# A helical minibinder against a glutamine amidotransferase

The starting design was a 64-residue helical minibinder with no reliably predicted position on its target, the bacterial para-aminobenzoate/anthranilate synthase glutamine amidotransferase component II. All structures here were modelled, and every effect on binding should be read as a prediction, not a measurement.

Target sequence: MILMIDNYDSFTYNLVQYLKCLKEEVLTYRNDSIGLEEIEKLKPDMIVLSPGPCTPNESGICKDIIKNFRTTPILGICLGHQTIGYSFGANIIKAKEPVHGKVSPIIHTNRGVFRNLPNPLKVTRYHSLIIEKESLPDFLEITAETIEGEIMGIRHKKYLIEGVQFHPESILTECGMDILKNFLVESKIKSK

Starting binder: QSKEEKLEQLIGIFVISARQFKADSDYVKADPGYEYAIDEAIMHYADLVEIKQQIKEAIKEILQ

Folding the sequences together gives this model.
């Protein structure tokens, strides 16, 4: 079973639908509607942190999840990705240019969610914030970047914790379903 | 994935995106300064245009 944390984002339902198309059971809670004790009782096979408005400081339970469920696979999307970076000590800064809905190419490392995908990929972006590259701790690796060098993907070197800045749930993102599937496959191999 | 399963998937995503486009549009009418809802509405609309095209192609493949 997948636990979806909804950061009050309308694309969360699209994420849920794609995961259901991959034959997964999904339970969805708003970021202020579930506590750590309830999550422990649910024993999710993985946790997905949705996109959302504002900053990681307004992500409800997401920071606590990242701190307390590190051995559970975690995938963060947009705000969820930023919250992963932030929770591990990276700075979240304004993008050079805010992105208000744009399809752009990213270059990736063929690792994690990007395993065996075309390179570059065209991805859908809408965000005003990014993870500051210079503040990224050594135990987080960069898995994707824009041509300009903005971080578009990260993964933890020890735990199965990954994030992407873009929106794999948008139909305009190339291989969006494959990105989700790659994380699911790895989560089943690395599950305790 | 069968051709019919792909069409059902596309229709499901279309319905969700259409519902969310309506919801974001209603937020914009109530709060025209909320840029997050405007951005979401625009992105749902862009997705709907693409999904519609993919539905057309999926139907053509079934009918062949």
């Amino acid at each position: 079973m997948i636990l979806m944390i909804d950061n009050y984002d309308s694309f969360t339902y699209n994420l849920v639908q794609y995961l259901k198309c991959l034959k997964e059971e999904v339970l969805t809670y708003r970021n202020d509607s579930i506590g750590l004790e309830e999550i422990e009782k649910l024993k999710p096979d993985m946790i997905v942190l949705s996109p959302g408005p504002c900053t990681p400081n307004e992500s409800g339970i997401c920071k606590d999840i990242i701190k307390n469920f590190r051995t559970t696979p975690i995938l963060g999307i947009c705000l969820g990705h930023q919250t992963i970076g932030y929770s591990f000590g990276a700075n979240i800064i304004k993008a050079k240019e805010p992105v208000h809905g744009k399809v752009s190419p990213i270059i990736h490392t063929n690792r994690g969610v990007f395993r065996n995908l075309p390179n570059p990929l065209k991805v859908t972006r809408y965000h005003s914030l990014i993870i500051e590259k210079e503040s990224l701790p050594d135990f987080l690796e960069i898995t994707a970047e824009t041509i300009e060098g903005e971080i578009m993907g990260i993964r933890h070197k020890k735990y199965l914790i990954e994030g992407v800045q873009f929106h794999p749930e948008s139909i305009l993102t190339e291989c969006g379903m494959d990105i989700l599937k790659n994380f699911l496959v790895e989560s089943k191999i690395k599950s305790k | 994935q069968s051709k019919e399963e792909k069409l059902e998937q596309l229709i499901g995503i279309f319905v969700i995106s259409a519902r969310q486009f309506k919801a974001d549009s209603d937020y914009v009418k109530a709060d025209p300064g909320y840029e997050y809802a405007i951005d979401e509405a625009i992105m749902h609309y862009a997705d709907l245009v693409e999904i519609k095209q993919q539905i057309k192609e999926a139907i053509k493949e079934i009918l062949q």

Each candidate was made from the parent, the best design up to that point, and compared with it. Edits always refer to the binder.

## The second helix

Y36E+H44L weakened the modelled interaction. It replaced two ring-bearing side chains on the binder's second helix with a carboxylate and a branched hydrocarbon. Neither parent nor candidate could be placed with confidence, so contacts offered no explanation.

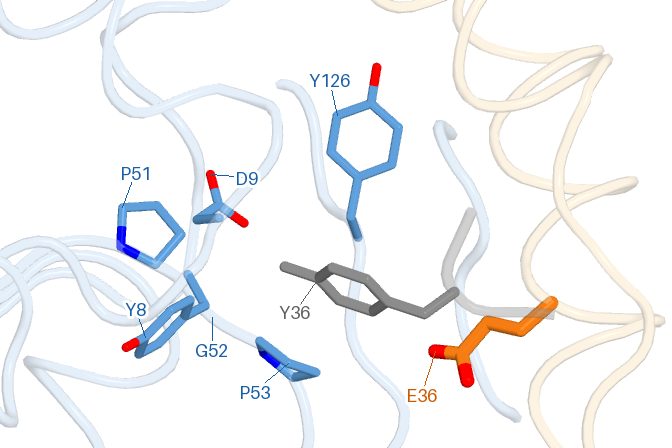
Y36E near target Asp9, Pro53 and Tyr126, with the old side chain gray, the new one orange and target residues blue. In every panel, a dashed line is a polar contact in that particular model; a bond that most other predictions lack is treated as absent in the text.

I51L made the modelled interaction far stronger, and this candidate became the parent. The binder now had a well-defined pose, with its Leu51 resting against Ile171 in a target loop. Leucine and isoleucine differ in branching rather than size, so a better fit or leucine's greater preference for helices may have been responsible.

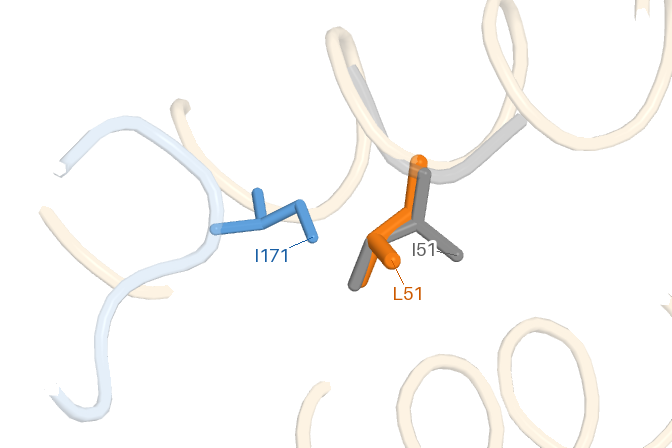
I51L beside target Ile171.

## The first helix

With L10E, the modelled interaction became much weaker. Binder Leu10 had only grazed target Ile171, yet the candidate lost its defined pose. So slight a contact hardly explained the result; the leucine may have supported the binder's own hydrophobic packing, where a charge would be costly.

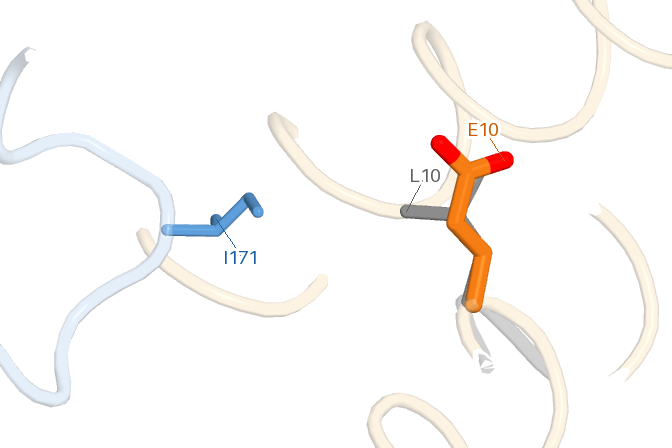
L10E laid onto the parent's pose, near target Ile171.

I16W also weakened the predicted interaction greatly. Binder Ile16 had lain against Tyr13, Asn14 and Gln17 on a target helix, whereas the tryptophan candidate had no dependable placement. The indole ring was probably too large for the space between the helices.

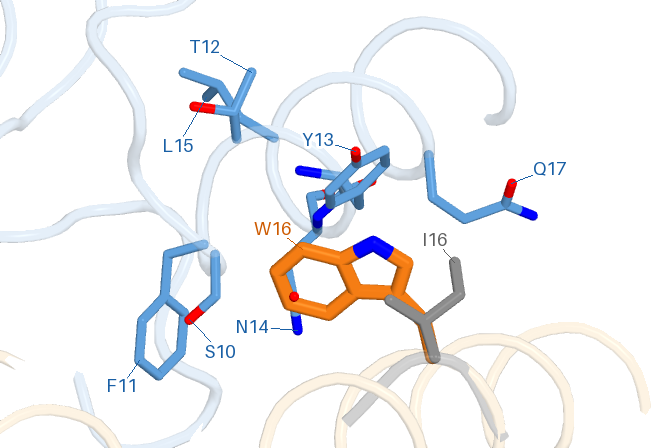
I16W superimposed on the parent's pose, with target residues including Tyr13, Asn14 and Gln17.

Q20G strengthened the modelled interaction greatly and was carried forward. Binder Gln20 had pressed against target Ser10 and Tyr13, while Gly20 merely brushed Ser10. Elsewhere, binder Tyr36 gained packing against target Asp9. Glycine usually destabilizes a helix, but removing the side chain here may have let the whole binder settle more snugly.

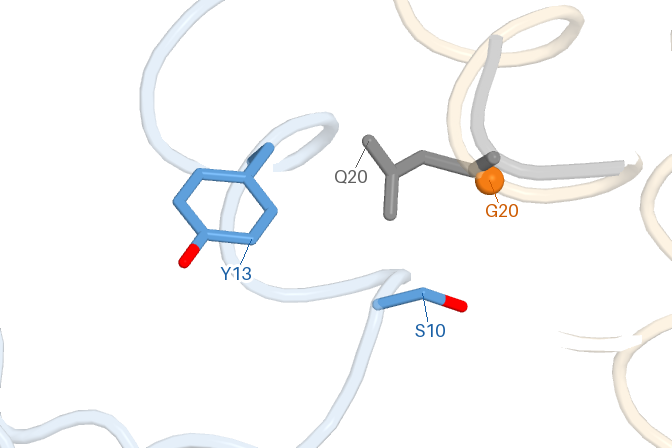
Q20G opposite target Ser10 and Tyr13.

## Contacts along both helices

Y36F left the modelled interaction essentially unchanged, and the parent was retained. Binder Tyr36 had hydrogen-bonded to target Asp9 and the Gly52 backbone, packing against both residues as well as Pro53 and Tyr126. Phe36 kept the packing on Asp9, Gly52 and Pro53 without the hydrogen bonds, and both it and binder Asp39 ceased to pack against target Tyr126. The hydroxyl thus appeared dispensable, perhaps because its bonds only repaid the cost of shedding water.

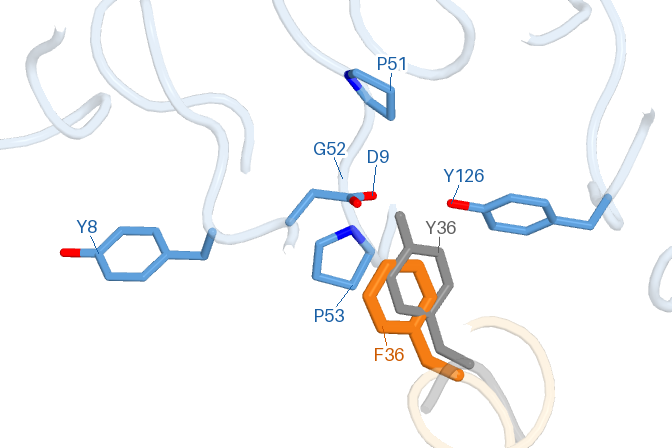
Y36F among target Asp9, Gly52, Pro53 and Tyr126.

Q9F+I16Q likewise made little difference to predicted binding and was not kept. Binder Gln9 had contacted target Cys21, and Phe9 reached Tyr18 and Met177 as well. Binder Gln16 held on to target Tyr13 but gave up Asn14 and Gln17. Elsewhere, binder Glu5 formed a salt bridge with target Lys23, binder Ile13 met target Gln17, and binder Tyr36 stopped packing against target Asp9. Gains and losses may have cancelled, although neither edit was tested alone.

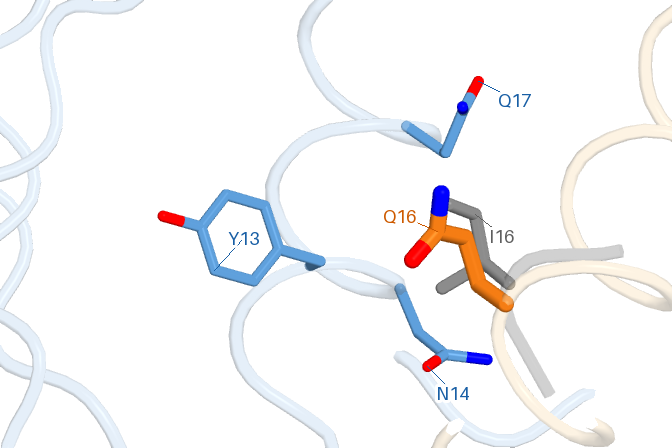
I16Q facing target Tyr13, Asn14 and Gln17.

D24S+Y36E produced a much weaker modelled interaction. Binder Asp24 had hydrogen-bonded to target Ser10, which the shorter Ser24 scarcely reached. Binder Glu36 touched target Tyr126 and bonded to it through its own backbone, but lost the tyrosine's contacts with target Asp9, Gly52 and Pro53. A carboxylate near Asp9 was plausibly a poor substitute for a ring, though either edit could have caused the decline.

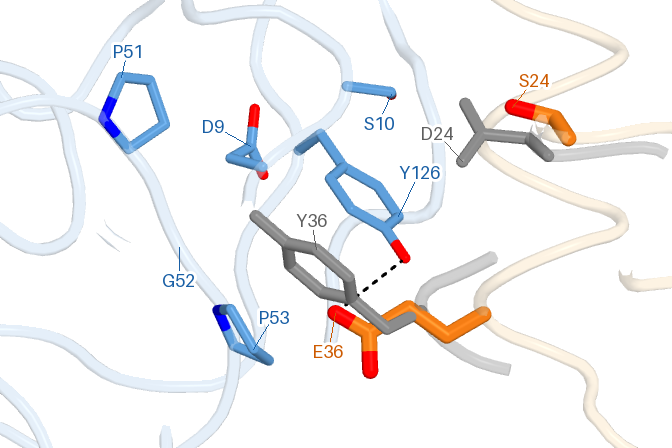
D24S+Y36E with target residues including Asp9, Ser10, Pro53 and Tyr126.

The predicted interaction weakened sharply with D47T+L51F. Binder Asp47 had hydrogen-bonded to target Ser170 and the Ile171 backbone while packing against both, and binder Leu51 had also leaned on Ile171. The candidate had no reliable pose. Threonine may have failed to reproduce the polar contacts, phenylalanine may have crowded the loop, or both.

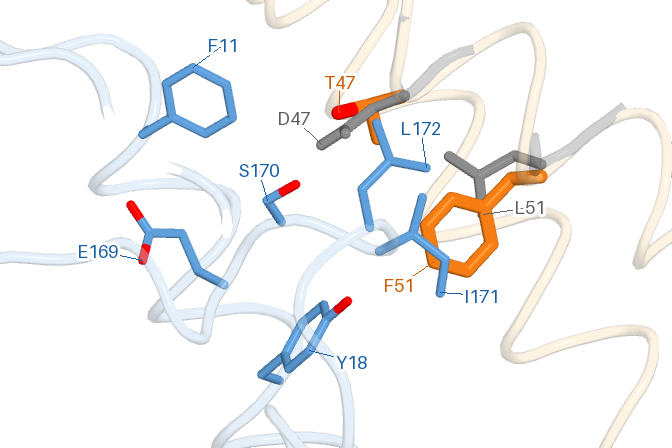
D47T+L51F laid onto the parent's pose, near target Ser170, Ile171 and Leu172.

## The surface around target Asp9 and Ser10

G20S made the modelled interaction far weaker. Binder Ser20 formed a hydrogen bond to the backbone of target Ser10, which glycine had only skimmed, but the added bond brought no net benefit. Since glutamine had also fared much worse than glycine, this position seemed to need clearance above all.

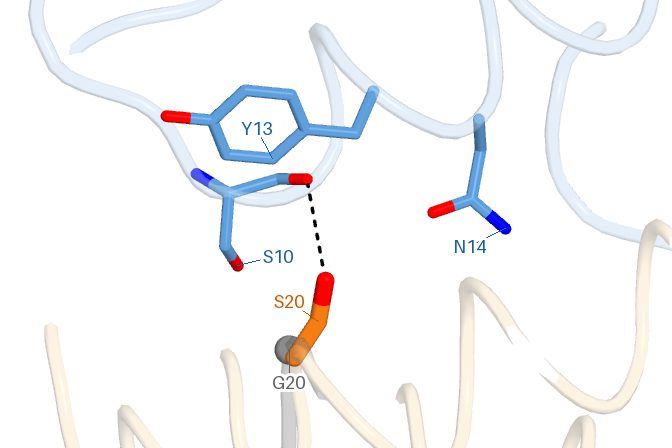
G20S near target Ser10, Tyr13 and Asn14.

I16V+E40N strengthened the modelled interaction, and both edits passed into the parent. Binder Val16 preserved the isoleucine's packing against target Tyr13, Asn14 and Gln17. Binder Glu40 had hydrogen-bonded to target Ser10 and Tyr126 and packed against Phe11 and Tyr126, but its negative charge lay close to that of target Asp9. Neutral Asn40 hydrogen-bonded to Asp9 instead and kept the Phe11 contact. Relief of repulsion was a likely explanation, although the two edits were not separated.

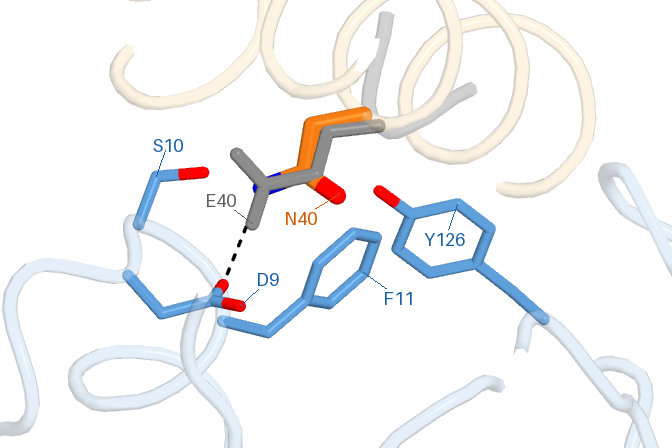
E40N among target Asp9, Ser10, Phe11 and Tyr126.

## The region around target Tyr126

Y36W+L51G caused a large drop in predicted binding strength. In the parent, binder Tyr36 had nestled against target Asp9, Gly52, Pro53 and Tyr126, and binder Leu51 against target Ile171. With both ends of the helix's contact strip altered, no convincing pose remained. Tryptophan may have been too bulky, and glycine may have cost both packing and helix stability; their shares were unknown.

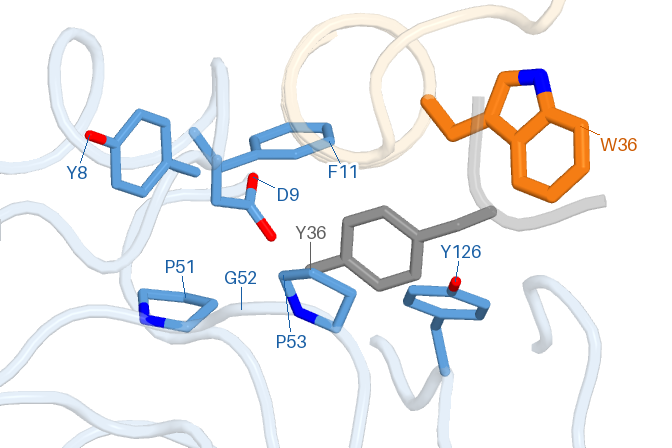
Y36W superimposed on the parent's pose, near target Asp9, Pro53 and Tyr126.

D39P weakened the modelled interaction. Binder Pro39 still packed against target Tyr126 but lacked the aspartate's hydrogen bond to target His100. Proline also has no backbone amide hydrogen and may have distorted the helix.

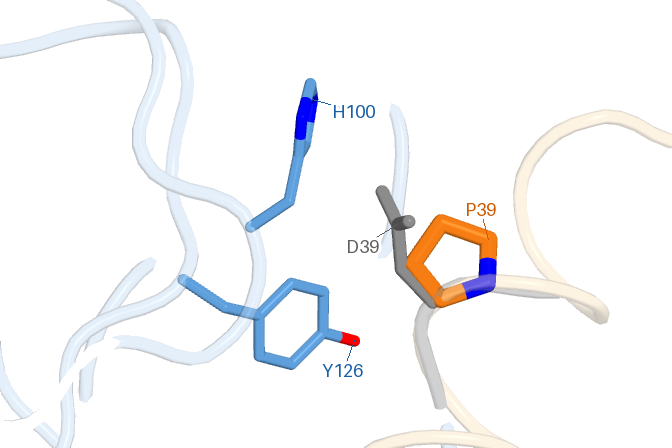
D39P beside target His100 and Tyr126.

After D39R, the modelled interaction was about as strong as before, and the parent kept its aspartate. Binder Arg39 hydrogen-bonded to and packed against both target His100 and Tyr126. The tolerated charge reversal suggested that hydrogen bonding or an intact helix mattered more here than the sign of the charge.

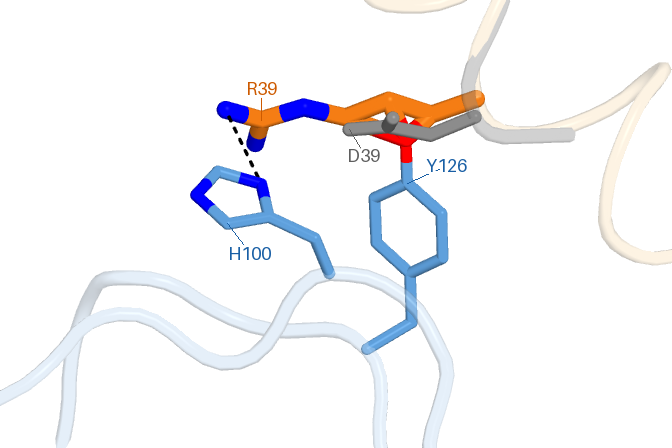
D39R beside target His100 and Tyr126.

## The target helix bearing Tyr13 and Gln17

V16F left the predicted interaction much weaker. Binder Phe16 touched target Tyr13 and Gln17 but lost the valine's contact with Asn14. Farther away, binder Asp47 gained a hydrogen bond to the backbone of target Ile171, while binder Asp39 no longer packed against target Tyr126. As with tryptophan, the ring was probably too large, and it may have shifted the binder.

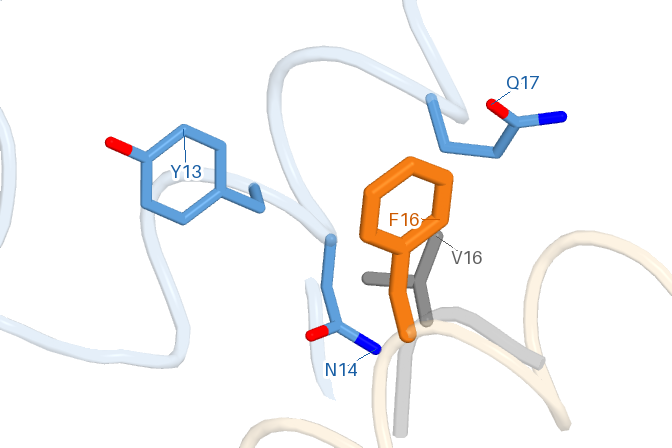
V16F facing target Tyr13, Asn14 and Gln17.

## The interface as a whole

The best design of the series carried I16V+Q20G+E40N+I51L. It had a confidently predicted interface and a far stronger modelled interaction than the start.

Final binder: QSKEEKLEQLIGIFVVSARGFKADSDYVKADPGYEYAIDNAIMHYADLVELKQQIKEAIKEILQ

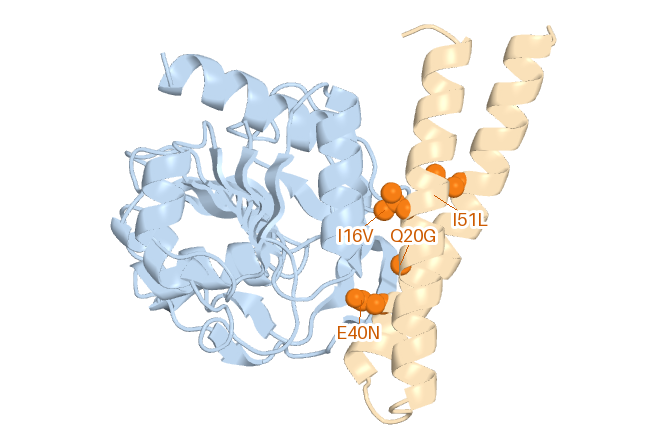
The whole final complex, with the target pale blue, the binder pale orange and side chains that differ from the start as orange spheres.

On the binder's first helix, the predictions favored compact residues: glycine at 20, opposite target Ser10, and valine or isoleucine at 16, against target Tyr13, Asn14 and Gln17. Around them, binder Gln9 and Ile13 packed against target Cys21 and Tyr18, and binder Ser17 and Asp24 hydrogen-bonded to target Asn14 and Ser10, respectively.

On the second helix, they favored tyrosine or phenylalanine at 36 against target Gly52 and Pro53, a hydrogen-bonding side chain of either charge at 39 by target His100, and leucine at 51 on target Ile171. Support for a neutral amide at 40, histidine at 44 and aspartate at 47 came only from paired edits. Binder Met43, lying on target Phe11, Gly101 and Tyr126, was never varied, nor were binder Glu50 and Gln54 beside target Ile171.

Within the binder, the predictions disfavored aromatic bulk at 16, even a small side chain at 20, glutamate at 10, proline at 39 and, less certainly, negative charge at 36 or 40 near target Asp9.